Student: The target is an ATP-binding protein from Succinimonas: MITIQIPASMEQILVLRKNISEALPEQYRELTFKAELITEELLTNICKYAKNDTTLKVSFACGMSFIDRHPAFLIELADTGNEHNPFIHLKTSGIEGSIEERSIGGVGLHLVEEMASHFVYSWVDSKNKIQIFLNVE

The starting binder is a nanobody: EVQLQASGGGLVQAGGSLRLSCAASRSLSSIRVMGWYRQAPGKQRELVASIYSLGYAYYPDSVKGRFAISRDNAENTVYLQMNSLKPEDTAVYYCNTIDYSLRDFWGQGTQVTVSS

Computed backbone of the complex, before any changes:
Amino acid sequence: MITIQIPASMEQILVLRKNISEALPEQYRELTFKAELITEELLTNICKYAKNDTTLKVSFACGMSFIDRHPAFLIELADTGNEHNPFIHLKTSGIEGSIEERSIGGVGLHLVEEMASHFVYSWVDSKNKIQIFLNVE
Amino acid sequence: EVQLQASGGGLVQAGGSLRLSCAASRSLSSIRVMGWYRQAPGKQRELVASIYSLGYAYYPDSVKGRFAISRDNAENTVYLQMNSLKPEDTAVYYCNTIDYSLRDFWGQGTQVTVSS
């Protein structure tokens, strides 16, 4: 997997889409749409969190991997922002979530939870790291 | 800025159908996500459907299979087809867009009332 560094800006979505398209094997091209949408939601979350912080760095990597002995396409995004697990509140958002969070997020990270085969959040090396696994069958 | 005009609400009996429209004041190509939200009296506003510029549509479980969102880029309009309506669907419905600068814009609400 090749890791790239990008600024926290939505213009970078075109770069990330290109990387996904190049990293997905031809036989799994049907996953391109899902991978791109998940990546867009993850980048959106980082950009909202970053606001105008020009010192915040984002790293992206994608490629074939495995989860529980099954082949999977991995999408990984990491940022140097303050520690923040964006998945903590999603399970309670229907009852306890604010109207502002729902308005801003649209679908938000509910899309990631619905479409991902597996996802992991970790705080490592002073970075928020999110890994998304998409089973390829 | 984007101005949004929502229309198509009204009174319908349970099991009936309505189609809501949301016309945007500028091209949908500059808009990342368009969506419909609803708010019933005494409840928080909740997402009903979203459609991404890539064409993906998302629905929460409460409406999945009954509601369909679509867009017409030539008319700069997003539609919500609501079928098999239930009294629980009674609410003010709002359309919303989020552009690629992460600015969100809201239309005025349109009332949907489903009688039993």
């Amino acid at each position: 997997m090749i890791t790239i560094q990008i600024p926290a800006s939505m213009e970078q979505i075109l770069v990330l889409r290109k990387n996904i398209s190049e990293a997905l094997p031809e036989q799994y091209r049907e996953l391109t749409f899902k991978a791109e949408l998940i990546t867009e939601e993850l980048l959106t979350n980082i950009c909202k969190y970053a606001k105008n912080d020009t010192t915040l760095k984002v790293s992206f990597a994608c490629g074939m991997s495995f989860i529980d002995r099954h082949p999977a396409f991995l999408i990984e995004l990491a940022d140097t922002g303050n520690e923040h697990n964006p998945f903590i509140h999603l399970k309670t958002s229907g009852i306890e979530g604010s109207i502002e969070e729902r308005s801003i997020g649209g679908v938000g990270l509910h899309l990631v939870e619905e479409m991902a085969s597996h996802f992991v959040y970790s705080w490592v090396d002073s970075k928020n790291k999110i890994q998304i696994f998409l089973n390829v069958e | 800025e984007v101005q949004l005009q929502a229309s198509g609400g009204g009174l319908v009996q349970a099991g009936g159908s309505l189609r809501l429209s949301c016309a945007a004041s500028r091209s949908l190509s500059s808009i990342r996500v368009m969506g419909w939200y609803r708010q019933a009296p005494g409840k928080q506003r909740e997402l009903v459907a979203s459609i991404y510029s890539l064409g993906y549509a998302y629905y929460p479980d409460s409406v999945k299979g009954r509601f369909a969102i679509s867009r017409d880029n030539a008319e700069n309009t997003v539609y919500l087809q609501m079928n098999s309506l239930k009294p629980e669907d009674t609410a003010v419905y709002y359309c919303n867009t989020i552009d690629y600068s992460l600015r969100d814009f809201w239309g005025q609400g349109t009332q949907v009332t489903v009688s039993s």

Tutor: All the structures and binding outcomes here are computed predictions, not measurements.

Student: Numbering each chain sequentially, imagine a binder variant with I98->R and L102->F in CDR3. How does its affinity compare?

Tutor: Predicted affinity is lower. Originally, binder I98 grazes target S103, I104 and G106, while binder L102 rests against target M10, T44 and C47. The variant cannot be placed reliably, so neither replacement can be singled out.

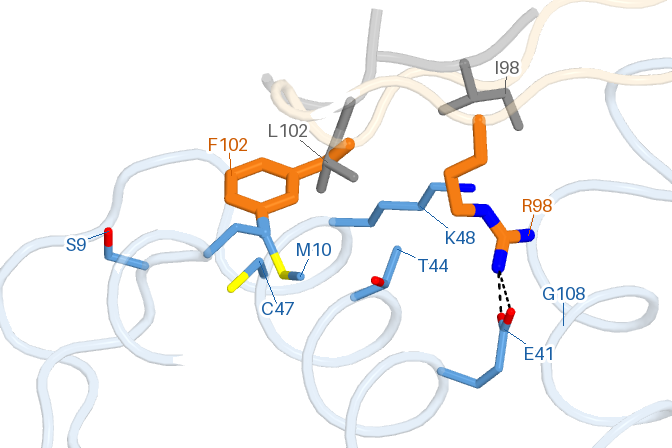
I98->R and L102->F near target M10, T44, C47 and K48, with old side chains gray, new ones orange and target residues blue. These views use one predicted model apiece and draw its polar contacts as dashes; the description keeps to bonds found in a majority of the models.

Student: Do L54->F and Y58->L, in CDR2, make a better or a worse binder?

Tutor: A worse one, by prediction. Binder L54 starts against target R17, F33 and E36, and binder Y58 against target E114. The variant's placement is too uncertain to explain the decline.

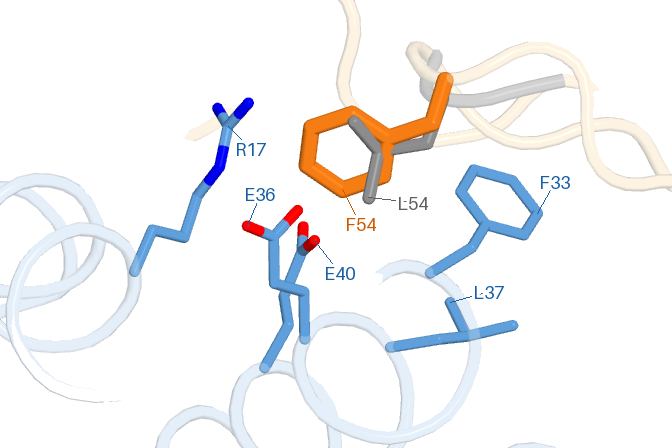
L54->F beside target R17, F33, E36 and L37.

Student: If we introduce D104->E in CDR3, should we expect improvement?

Tutor: No, expect no meaningful change. A faint contact with target S103 disappears, while binder V33 and I98 settle against target G105 and I104, respectively. The starting design remains the parent sequence.

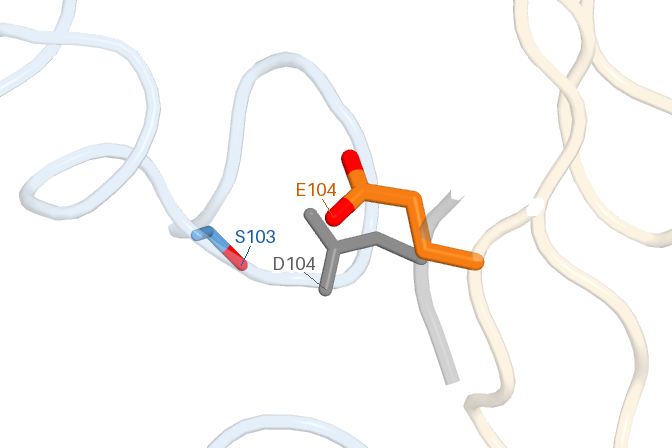
D104->E near target S103.

Student: Does the I98->E variant hold onto the target as well as before?

Tutor: Yes, and it is predicted to hold better, so it becomes the parent sequence. Where isoleucine only skims the surface, glutamate forms a salt bridge with target K48. That charge pairing probably outweighs the contacts lost with target I99 and T44.

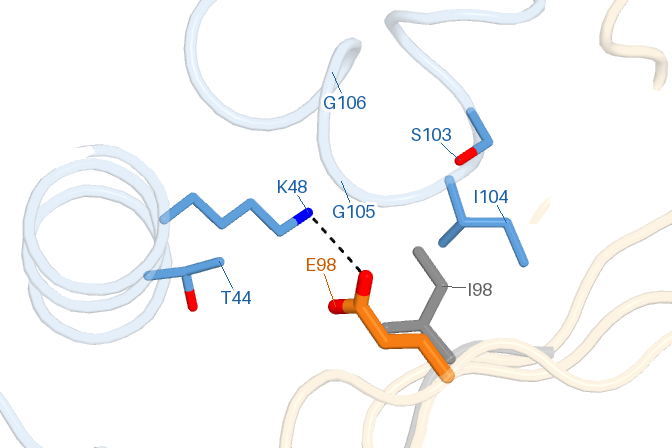
I98->E near target K48, S103 and I104.

Student: True or false: L102->T favors binding relative to this parent sequence.

Tutor: False; it is predicted to disfavor binding. Leucine touches target M10, C47 and K48, whereas threonine keeps only K48, and the binder shifts. A short, polar side chain seems ill suited to this partly hydrophobic patch.

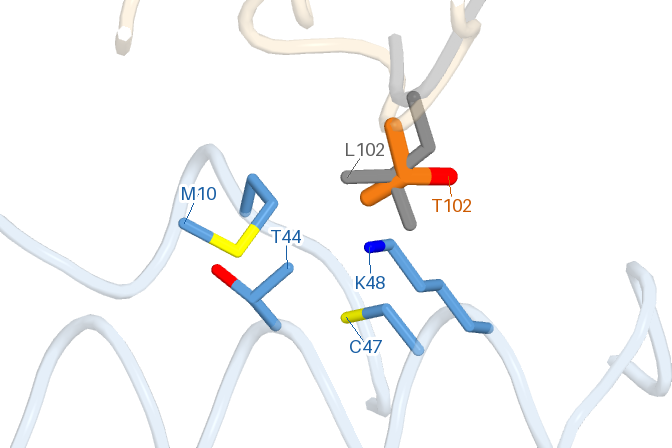
L102->T beside target M10, T44, C47 and K48.

Student: Is Y52->F in CDR2, with N96->T in CDR3, an improvement or a regression?

Tutor: A predicted improvement, and both are carried forward. Binder F52 keeps tyrosine's contacts with target L37 and E41 and adds V107, G108 and L111. Binder position 96 meets target I104 either way, and binder Y100 gains a hydrogen bond to target E40. Shedding the hydroxyl may suit the ring's hydrophobic neighbors, but the two replacements' effects cannot be separated.

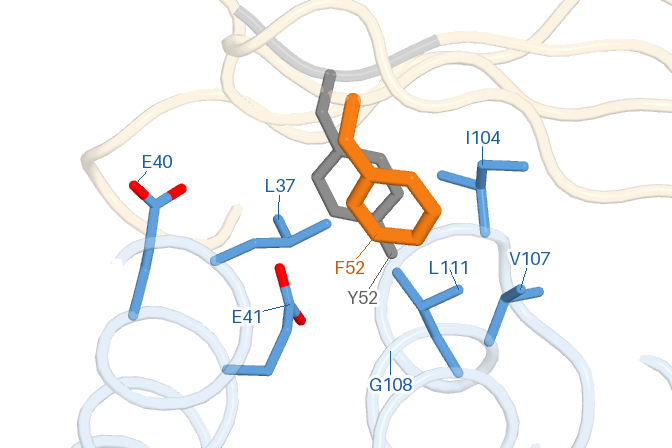
Y52->F among target L37, E41, V107, G108 and L111.

Student: Suppose only L54->R is added. What happens to affinity?

Tutor: It is predicted to fall. Leucine lies against target F33, E36 and L37. Arginine forms a salt bridge with target E36 but brings its positive charge near target R17. Repulsion and lost hydrophobic packing plausibly cost more than the bridge returns.

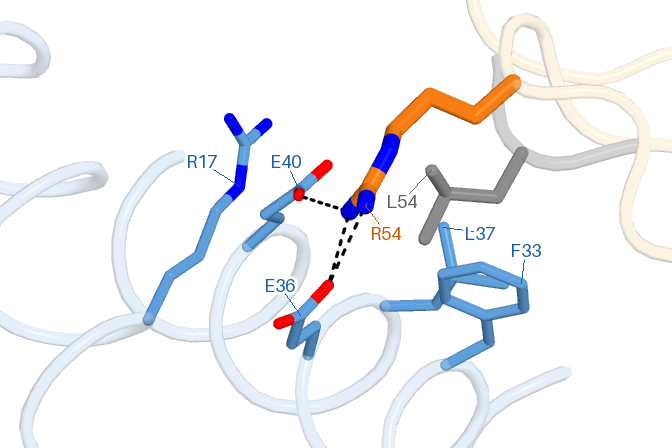
L54->R near target R17, F33, E36 and L37.

Student: Does L102->V make the binder better or worse?

Tutor: Worse, in the prediction. Valine retains target T44 and K48 but loses M10 and C47. It is still hydrophobic, which suggests that leucine's reach matters too.

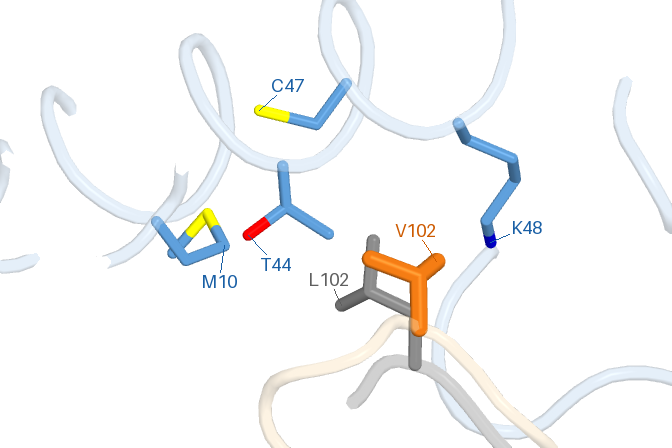
L102->V beside target M10, T44, C47 and K48.

Student: Should we expect a gain from I31->L, V33->I and M34->T together in CDR1?

Tutor: Yes, improvement is expected, and all three join the parent sequence. Binder I33 keeps valine's contact with target I104 and also reaches V107. Binder position 31 has no stable contact before or after, and position 34 still just brushes target I104. Binder Y56 also gains a hydrogen bond to target E114. Extra hydrophobic packing may help, though no replacement is isolated.

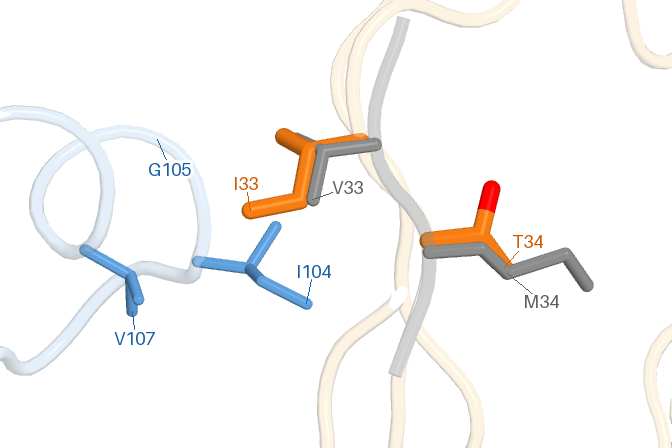
V33->I and M34->T near target I104, G105 and V107.

Student: With S53->V in CDR2 and Y100->Q in CDR3, does the binder hold on as well?

Tutor: No, its predicted hold is weaker. Binder S53 and Y100 both hydrogen-bond to target E40, and the tyrosine also leans on target M10. Neither new residue makes a lasting contact, and the binder sits differently. Losing both hydroxyl partners for that glutamate may be responsible.

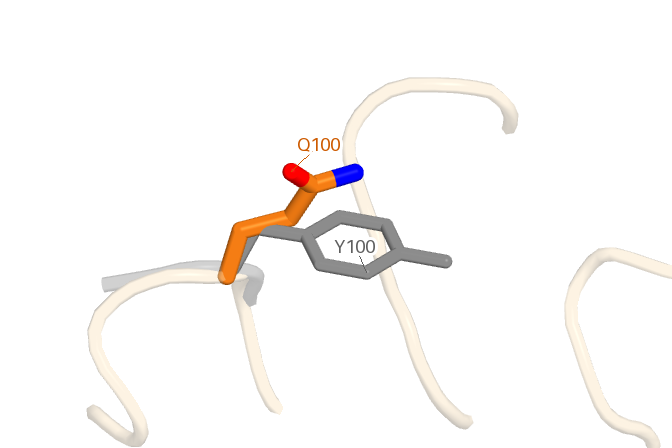
Y100->Q, with the old binder overlaid on the new pose and no target residue close enough to draw.

Student: True or false: L54->G with Y100->L favors binding.

Tutor: False; computed binding is poorer. Glycine gives up target F33, E36 and L37, while leucine at binder position 100 loses target M10 and E40. The binding arrangement changes, and either loss could contribute.

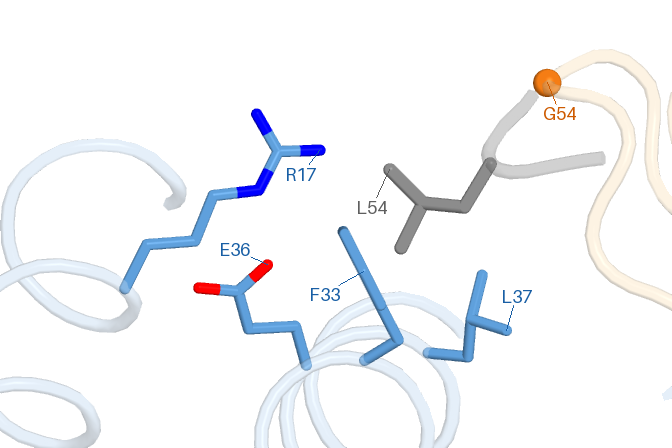
L54->G near target R17, F33, E36 and L37.

Student: Is L102->F alone an improvement or a regression?

Tutor: A predicted regression. Phenylalanine keeps leucine's contacts with target M10, C47 and K48 and adds T44, so the contacts do not explain it. Considering threonine and valine too, this patch may prefer leucine's particular shape.

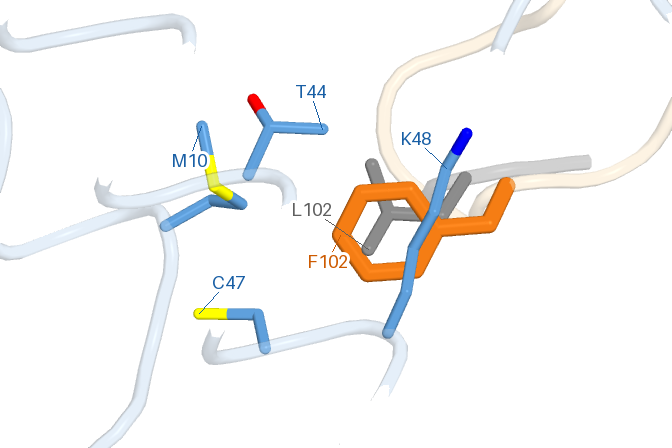
L102->F beside target M10, T44, C47 and K48.

Student: Imagine the parent sequence with just T96->M. How does affinity compare?

Tutor: Predicted affinity is far lower. Both residues touch target I104, but binder R32 trades its hydrogen bond to the target G105 backbone for contacts with target E40 and T44. Binder I33 and Y37 lose packing against target V107 and R102, respectively. The longer methionine may crowd this stretch of the target.

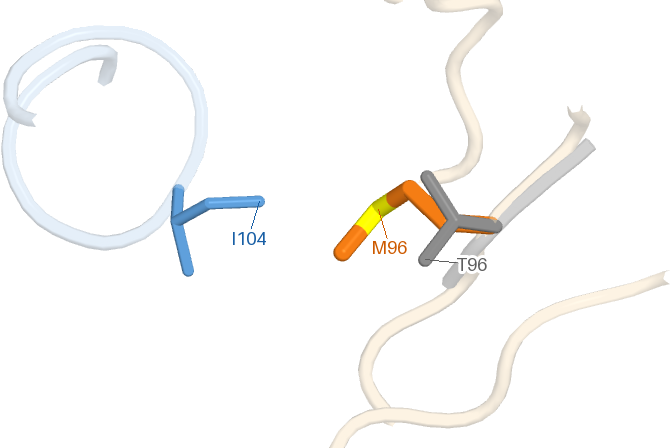
T96->M against target I104.

Student: Does Y56->W in CDR2 give a better or a worse binder?

Tutor: A much worse one, as modelled. Tyrosine nestles against target F33, L37, L111 and M115 and hydrogen-bonds to E114. Tryptophan picks up target K34 but loses L111 and that bond, and the binder adopts a different pose. The larger ring probably fits poorly here.

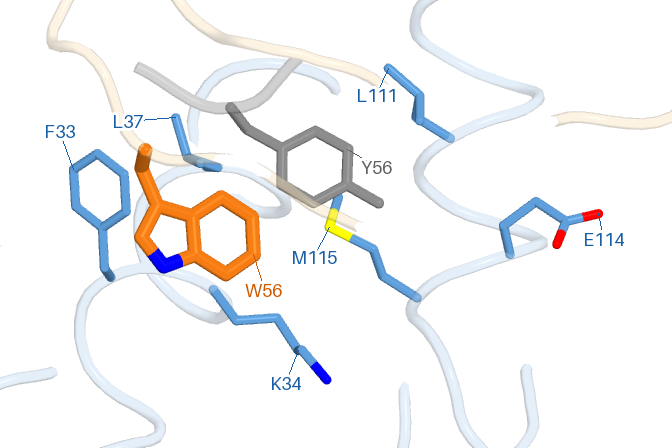
Y56->W among target F33, K34, L37, L111, E114 and M115.

Student: If we introduce Y58->F, should binding improve?

Tutor: No, expect about the same. Phenylalanine keeps target V107, H110 and E114 and adds I99 and L111. The hydroxyl appears dispensable, yet the added contacts bring no clear benefit, and the parent sequence keeps tyrosine.

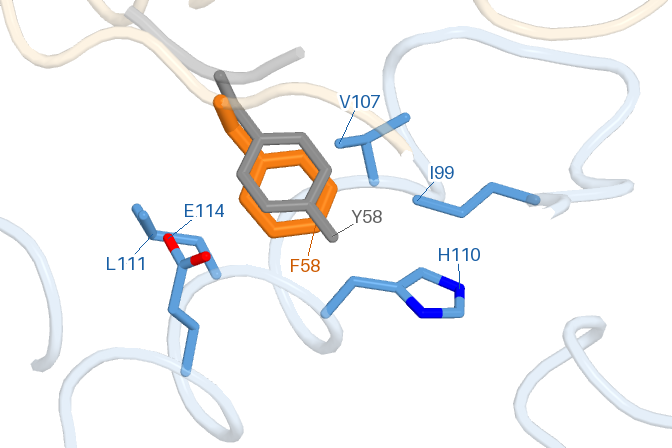
Y58->F near target I99, V107, H110, L111 and E114.

Student: Does the D104->G variant hold on as well as the parent sequence?

Tutor: No, it is predicted to hold far less well. Either residue only grazes target S103, but binder Y37, in the framework, loses its packing against target R102 and its hydrogen bonds to the backbone of target S103 and I104. Since glutamate is tolerated in the starting design, glycine's flexibility may be unsettling CDR3 and its neighbors.

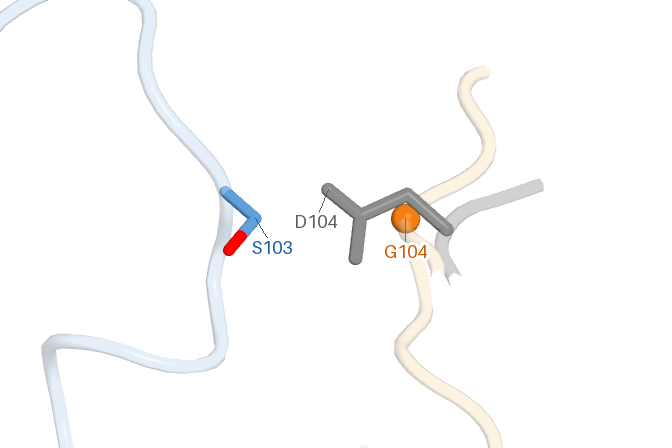
D104->G near target S103.

Student: True or false: combining I33->L, T34->D and Y56->W favors binding.

Tutor: False; predicted binding is far weaker, and the binder shifts. Binder positions 33 and 34 both lose touch with target I104, while tryptophan again forfeits target L111 and E114. Y56->W causes a large decline alone, so the effect of the other replacements is unclear.

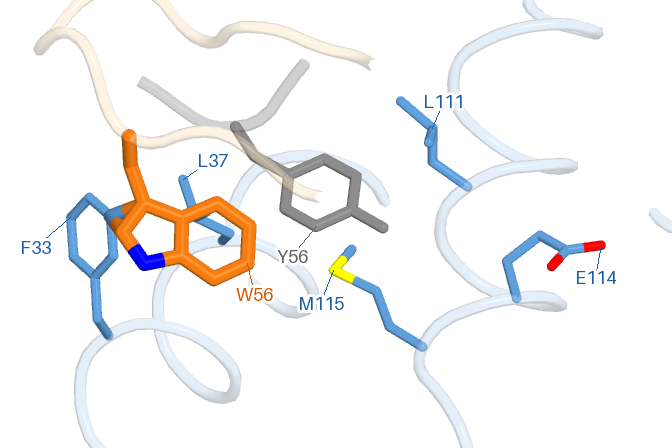
Y56->W among target F33, L37, L111, E114 and M115.

Student: Is L54->I with Y100->M an improvement or a regression?

Tutor: A large predicted regression. Isoleucine keeps target L37 but loses F33 and E36. Methionine scarcely reaches target M10 and lacks tyrosine's hydrogen bond to target E40. Hydrophobicity alone seems insufficient, though the loss cannot be assigned to one replacement.

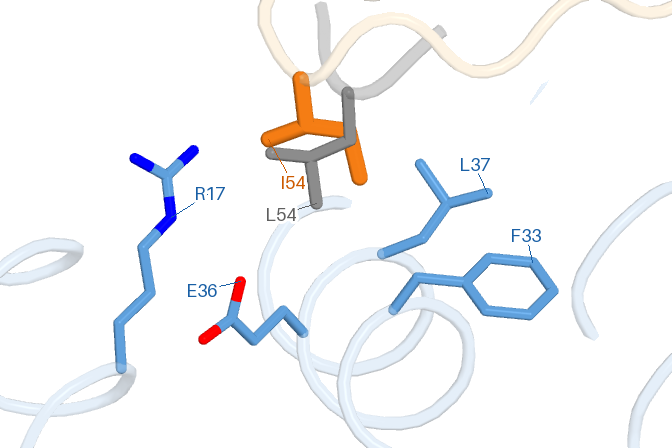
L54->I near target R17, F33, E36 and L37.

Student: Which design comes out best overall?

Tutor: The one carrying I31->L, V33->I, M34->T, Y52->F, N96->T and I98->E. It is predicted to bind far better than the start, with a confidently modelled interface: EVQLQASGGGLVQAGGSLRLSCAASRSLSSLRITGWYRQAPGKQRELVASIFSLGYAYYPDSVKGRFAISRDNAENTVYLQMNSLKPEDTAVYYCTTEDYSLRDFWGQGTQVTVSS

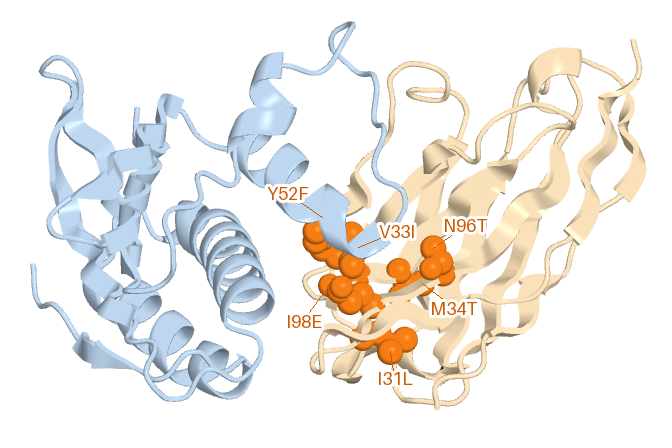
The whole final complex, with the target pale blue, the binder pale orange and side chains that differ from the start as orange spheres.

Student: What does this target want from a binder?

Tutor: The predictions favor closely fitted hydrophobic packing on its helices. Binder F52 and Y56 lay aromatic rings against target L37 and L111. Leucine suits binder position 54, by target F33, and position 102, by target M10 and C47. Around target I104, the favored design has I33 and a compact T96, while binder Y37 hydrogen-bonds to the target backbone.

They also favor specific polar partners: an acid at binder position 98 for target K48, and hydroxyls on binder S53 and Y100 for target E40 and on binder Y56 for target E114. Binder R32 pairs with target E41, though neither it nor binder Y37 is varied, and several other preferences rest on combined replacements.

On the binder, the predictions argue against arginine at 54, tryptophan at 56, methionine at 96, glycine at 104, and either shortening L102 or making it phenylalanine. Shape and well-placed charges appear to matter more than simply adding contacts.